Mutating a minibinder against a universal stress protein

The target is a universal stress protein from Piscirickettsiaceae. The site of interest combines a helical stretch of its surface with neighbouring loops, and offers aromatic, aliphatic and charged side chains.

Target sequence: MHHYQTVLVAVDFSQHSDQAIARAKQLAAMYGAELHLLHVIEEPMYPVYDDISLTATPNAWFPDILESLQKAATQKLHHLAETNQIPTTACHIVTGFPKAQIVDYANQIQADLIVMGRHGMSFFDKLIGSTTDNVLHQAHCDVMTVTLDS

Starting binder, 78 residues: SEEEAIEELVESMSSRQLARALILIYLLVPDDEEDEEFARRIGRRVKEEGGSFRLSEEEEREARRILLRFLRKYRRAR

Predicted structure:
């Protein structure tokens, strides 16, 4: 019999975030597990739409807006947690590459289940296939992907 | 001043930098329905058009206005 003690939900603020959280809450309640929410602010490595500028145009603007992004993301994650009756002390935000940060944070808190959306609406539409696939291959714990309306 | 630094940042950004910043902001933290809808349209066009995508002059002005409002709002949030 599988016993989960610590469940991590990767939240991307897409319209699917509430469904992923709701599923994770059900699982956490079923197993008496702690529930944690994580959002990763993606740090751009290259301009996605400036292939010609890959060699010359850094993302110099990103550090200048990062503090504002962190504040905005924190407020939104806390609101989402409050709407779902999750304490803000269980909310975490990191900056980096989602695939690496999700796995690293799960290891740091010794999560035994990662819950994430299979399909995002925006940011994850471009990268979720690769992000989800990489989490599935690199995680050292169970991974659940949540689909909409199923 | 902090206000002047924000204005200089936004004025210096290229069309592609503005689109990327706008998409990132409003896919993460929407707070105005009209601006969110604008950002979603830009995001869809960027995805569909790829490297041929460009903001018009009017779209650049709108993107700068939205980005300034975002930065001003969240610089005060401490």
């Amino acid at each position: 019999m599988h016993h989960y003690q610590t469940v991590l939900v990767a939240v991307d603020f897409s319209q699917h975030s509430d469904q992923a959280i709701a599923r994770a809450k059900q699982l956490a309640a079923m197993y008496g597990a702690e529930l944690h929410l994580l959002h990763v602010i993606e740090e751009p490595m290259y301009p996605v739409y400036d292939d010609i500028s890959l060699t010359a145009t850094p993302n110099a603007w990103f550090p200048d807006i990062l503090e504002s992004l962190q504040k905005a993301a924190t407020q939104k994650l806390h609101h989402l947690a409050e709407t779902n009756q999750i304490p803000t002390t269980a909310c975490h935000i990191v900056t980096g590459f989602p695939k690496a940060q999700i796995v690293d944070y799960a290891n740091q808190i010794q999560a035994d289940l990662i819950v994430m959306g299979r399909h995002g609406m925006s940011f994850f539409d471009k990268l979720i296939g690769s992000t989800t696939d990489n989490v599935l291959h690199q995680a050292h714990c169970d991974v659940m992907t949540v689909t909409l309306d199923s | 001043s902090e206000e002047e630094a924000i204005e200089e940042l936004v004025e210096s950004m290229s069309s592609r930098q503005l689109a990327r910043a706008l998409i990132l902001i409003y896919l993460l933290v929407p707070d105005d329905e009209e601006d969110e809808e604008f950002a979603r349209r830009i995001g869809r066009r960027v995805k569909e058009e790829g490297g041929s995508f460009r903001l018009s002059e009017e779209e650049e002005r709108e993107a700068r206005r939205i980005l300034l409002r975002f930065l001003r709002k969240y610089r005060r949030a401490r």

Every structure and every effect on binding described here is computed rather than measured.

At the outset, binder L9, M13 and Q17 lie against target W61, while binder L24, L28, F70, L71 and Y74 cover the target helix bearing I65, L69 and A72. Each step applies one or more mutations to the incumbent, the best design so far.

Should the binder carry M13E, its predicted affinity falls steeply. M13, in a binder loop, rests on target W61, and with glutamate there the complex has no reliable placement. The likely cause is that a greasy, flexible side chain suits the indole ring, whereas a carboxylate is costly to strip of water. M13 stays.

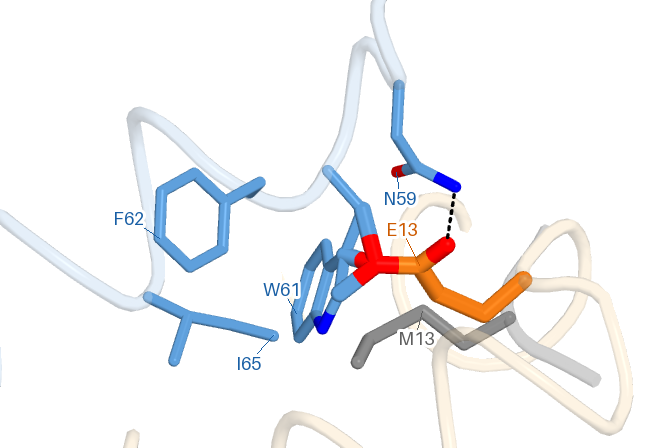
Binder M13E near target N59, W61, F62 and I65, with the old side chain in gray, the new one in orange and target residues in blue. Here and below, any dashes link polar atoms that lie close in one sampled model; only those that persist from model to model count as bonds in the text.

L27I on the binder sends modelled binding down relative to the incumbent. Loop residue L27 touches target S122, but the isoleucine variant cannot be docked with confidence. The two residues are isomers, so shape is the suspect: branching next to the backbone may fit this loop poorly. Leucine is retained.

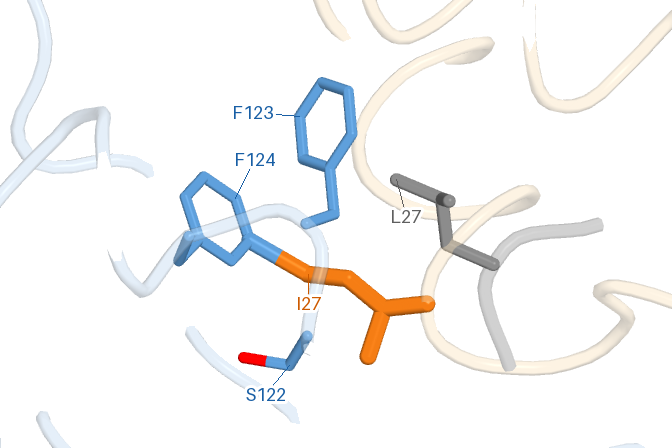
Binder L27I beside target S122, F123 and F124.

R75H probably impairs binding. R75, in the binder's terminal loop, only grazes target D64, S68 and K71, yet histidine leaves the binding mode uncertain. Losing a long cation near D64 could matter, though such faint contacts explain little. The incumbent stands.

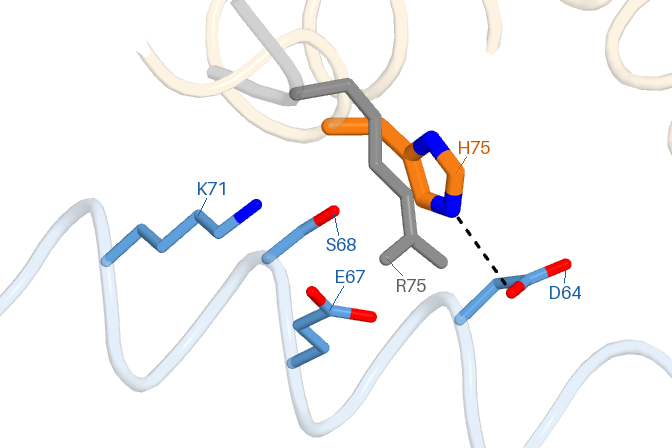
Binder R75H with target D64, E67, S68 and K71.

Adding V29I should make binding about the same. Binder loop residue V29 leans on target A72 and K76, while I29 makes no consistent contact. Among other changes, binder I25 takes over from L24 against target L69, and the backbone of binder L27 hydrogen-bonds to target K76. Gains and losses appear to cancel, and valine remains.

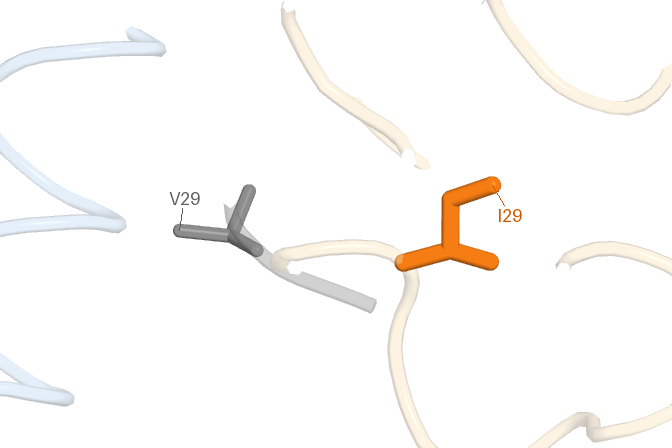
Binder V29I, with the old binder laid onto the new pose and no target residue near enough to draw.

The Q17D variant's predicted affinity is higher than the incumbent's. On binder helix 2, glutamine simply lies against target W61; aspartate keeps that contact and adds a hydrogen bond, for which the indole NH is a natural donor. The binder also shifts, so its R20 hydrogen-bonds to target N59 and its L24 reaches target E42 and W61, while its L27 leaves target S122. The benefit may come from both the new bond and the reseating. This variant becomes the incumbent.

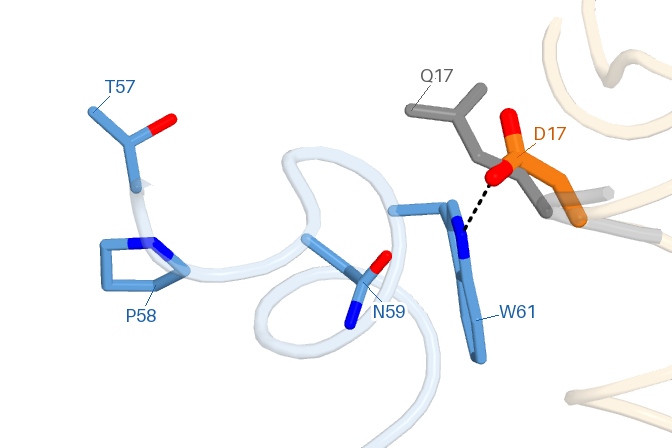
Binder Q17D among target T57, P58, N59 and W61.

Should the binder carry I25Y, its computed affinity drops sharply. I25, on helix 2, just brushes target L69, and the tyrosine variant finds no dependable pose. A light contact need not mean spare room: a large, polar-tipped ring may crowd the interface or the binder's own fold. The mutation is discarded.

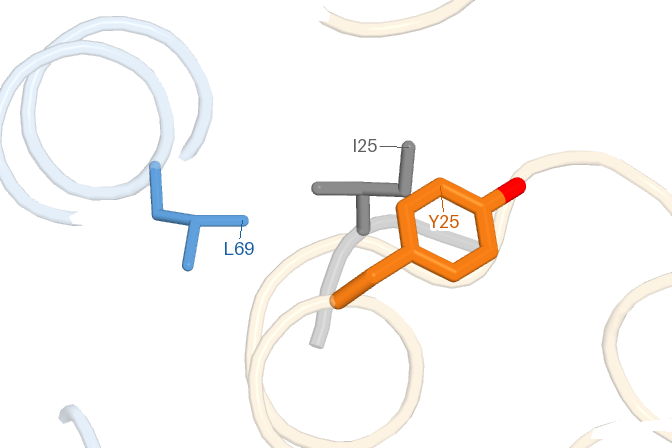
Binder I25Y next to target L69.

L9V, I25T and Y74K together put modelled binding far below the incumbent's. Binder L9, on helix 1, contacts target W61 and D64, and I25 skims target L69. Y74, on helix 4, covers target S68, K71 and A72, with a backbone hydrogen bond to K71. The variant has no trustworthy placement. Shortening one hydrophobe, making another polar and putting a cation beside target K71 could each hurt, but the blame cannot be divided. None is kept.

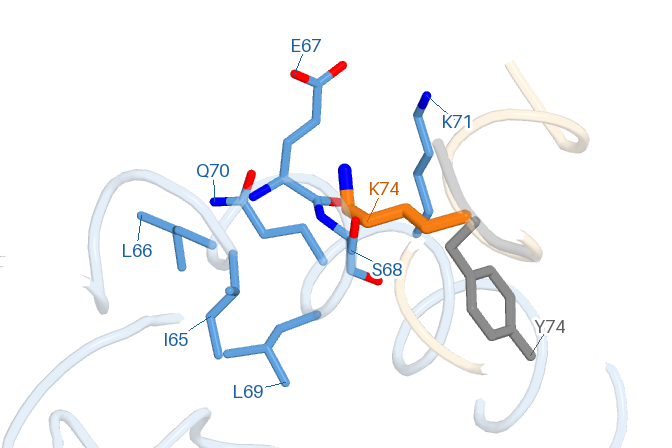
Binder Y74K along target residues I65 to K71, with the variant laid onto the earlier design's pose.

R20L probably makes little difference to binding. Arginine, on binder helix 2, lies against target Y46 and W61 and hydrogen-bonds to N59. Leucine keeps W61 and reaches target F124 instead. Binder L27 and L28 gain contacts with target F123 and L69 respectively, while L27 loses its backbone bond to target K76. Nonpolar packing seems to offset the lost hydrogen bonds, and R20 stays.

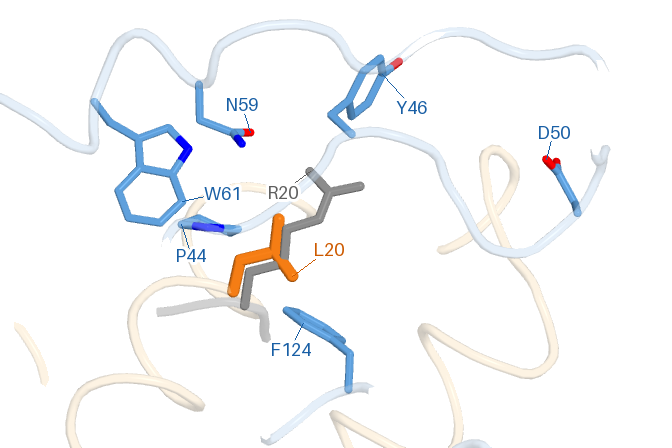
Binder R20L surrounded by target P44, Y46, D50, N59, W61 and F124.

Adding L9F, R44M and L71M should leave binding essentially unchanged. Binder F9 keeps leucine's contacts with target W61 and D64 and extends to I65. On helix 3, R44 has no stable partner and M44 merely grazes target F123. On helix 4, M71 meets target I65 as L71 does. Elsewhere, some contacts form and others lapse, including those of binder L24 with target E42 and P44. The set is tolerated, though individual effects could be masking one another, and it is not carried forward.

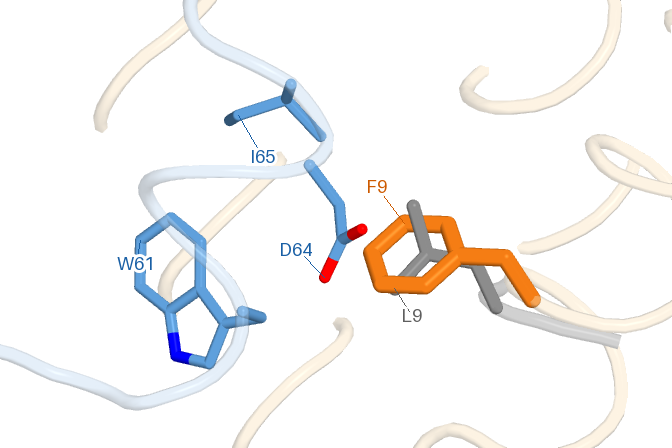
Binder L9F against target W61, D64 and I65.

The D17L variant's predicted affinity is much lower than the incumbent's. Binder D17 both touches and hydrogen-bonds to target W61; with leucine, no convincing complex emerges. Leucine is similar in size but its side chain cannot accept a hydrogen bond. Since glutamine also supports a pose here, the position appears to need polarity, with aspartate the best placed of the three. D17 remains.

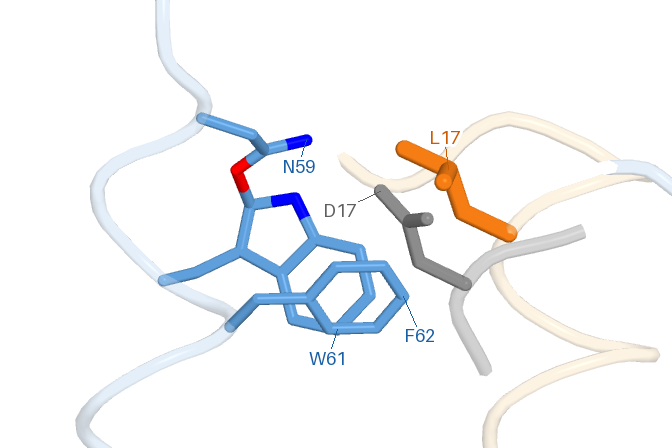
Binder D17L near target N59, W61 and F62.

Should the binder carry L28F, its modelled affinity rises. Loop residue L28 contacts target F13, A72 and A73, and phenylalanine keeps all three while adding L69 and K76. Binder Y74 also gains a backbone hydrogen bond to target S68 and a contact with Q75. The two small alanines plausibly leave a hollow that a broad ring fills better. This variant is the new incumbent.

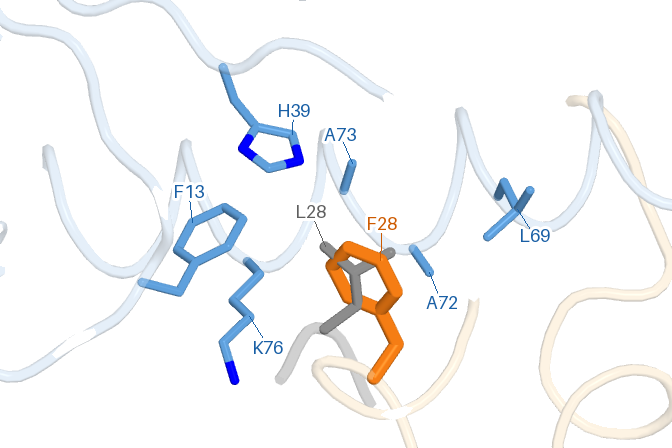
Binder L28F with target F13, H39, L69, A72, A73 and K76.

E8R, I23G and K47E together move predicted binding up. Binder position 8, on helix 1, has no lasting target contact before or after. On helix 2, I23 rests on target Y49, whereas G23 only brushes F124. On helix 3, K47 grazes target K126 and E47 has no regular partner. Binder Y74 also lets go of target Q75. Removing a lysine near another lysine might help, but the contacts do not explain the gain, and no single mutation can be credited. All three enter the incumbent.

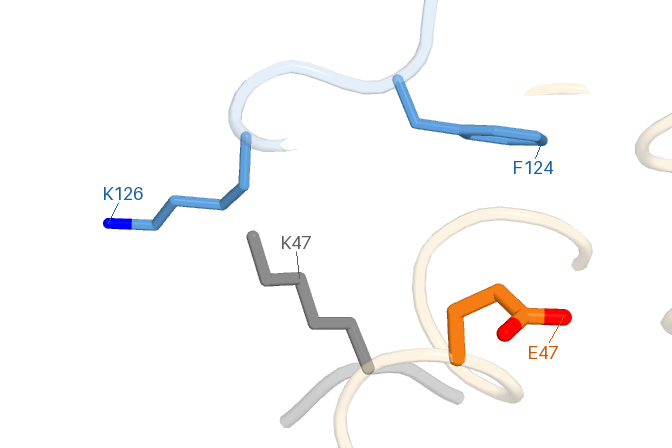
Binder K47E near target F124 and K126.

G51D probably has no real effect on binding. Neither glycine nor aspartate at this binder loop position engages the target consistently, so the added charge presumably sits in solvent. Glycine is kept.

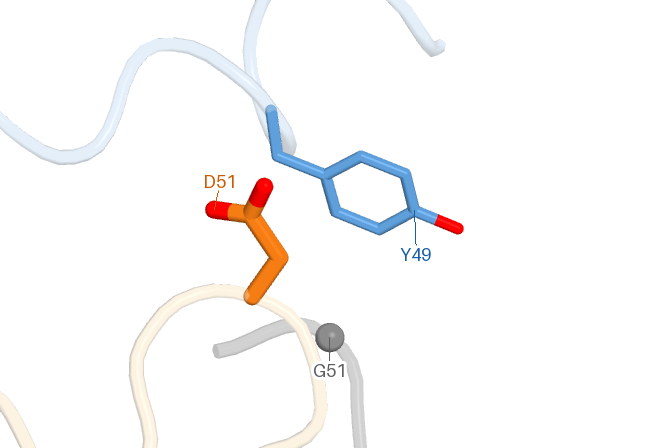
Binder G51D in the vicinity of target Y49.

Adding L71V should make binding weaker. Both residues, on binder helix 4, touch target I65, and binder E47 even gains a contact with target L127, so the contacts alone do not account for the loss. Valine is shorter and less suited to helices than leucine or the methionine tolerated earlier, which may loosen the fit. L71 stays.

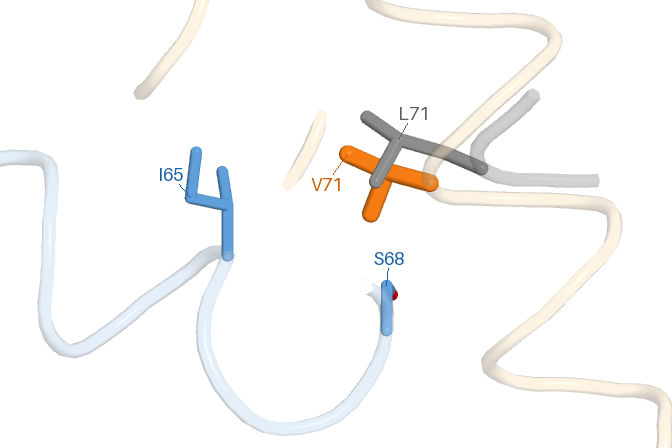
Binder L71V beside target I65 and S68.

The R76K variant's computed affinity is about level with the incumbent's. R76, in the binder's terminal loop, lies against target E67 and forms a salt bridge with it, while lysine holds no steady contact. An ion pair at the edge of the interface, competing with water, may be worth little. The incumbent is unchanged.

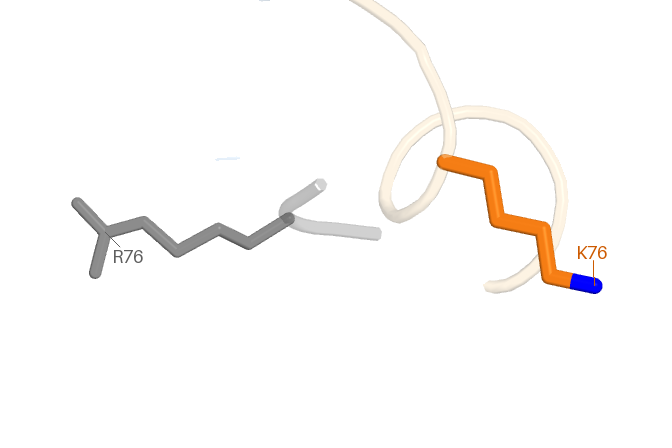
Binder R76K, with the old binder laid onto the new pose and no target residue within drawing range.

Should the binder carry A21F, its predicted affinity falls a long way. A21, on helix 2, sits against target W61. Phenylalanine keeps that contact and adds target I65, but the pose moves and binder L9 loses target D64. The ring probably wedges apart surfaces that alanine allows to close. Alanine is retained.

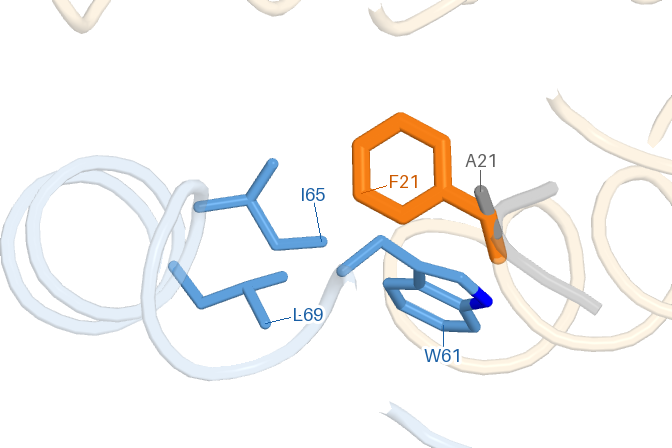
Binder A21F against target W61, I65 and L69.

The best design overall carries E8R, Q17D, I23G, L28F and K47E. It is predicted to bind far better than the starting binder, and its interface is modelled with confidence.

Final binder: SEEEAIERLVESMSSRDLARALGLIYLFVPDDEEDEEFARRIGRRVEEEGGSFRLSEEEEREARRILLRFLRKYRRAR

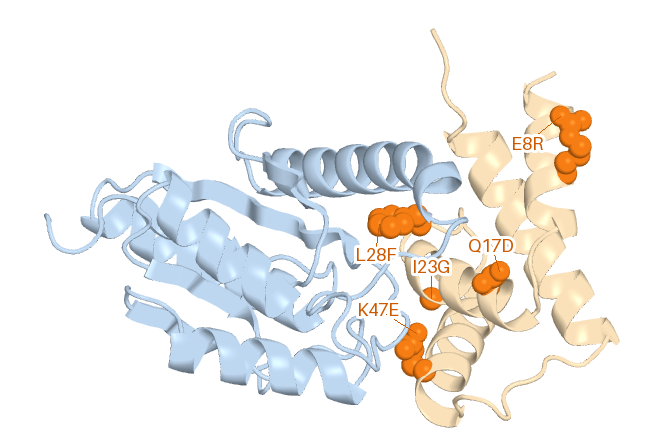
The whole final complex, with the target in pale blue, the binder in pale orange and side chains that differ from the start as orange spheres.

The predictions favor a binder built around target W61 and the nonpolar face formed by target I65, L69, A72 and A73. Around W61, they favor hydrophobic M13, a short hydrogen-bond acceptor at binder position 17 and a small residue at 21, with L24 bridging from W61 to L69. Along the target helix, they favor an aromatic ring at binder position 28, moderate aliphatic bulk at 25 and leucine's reach at 71. Binder F70 and Y74 also cover this face, though neither is tested alone. Binder L27 and R75 are best left as they are, while positions 20, 29, 51 and 76 look more forgiving. The changes to avoid, on these predictions, are an acid at 13, a hydrophobe at 17, large rings at 21 or 25, and branching next to the backbone at 27 or 71.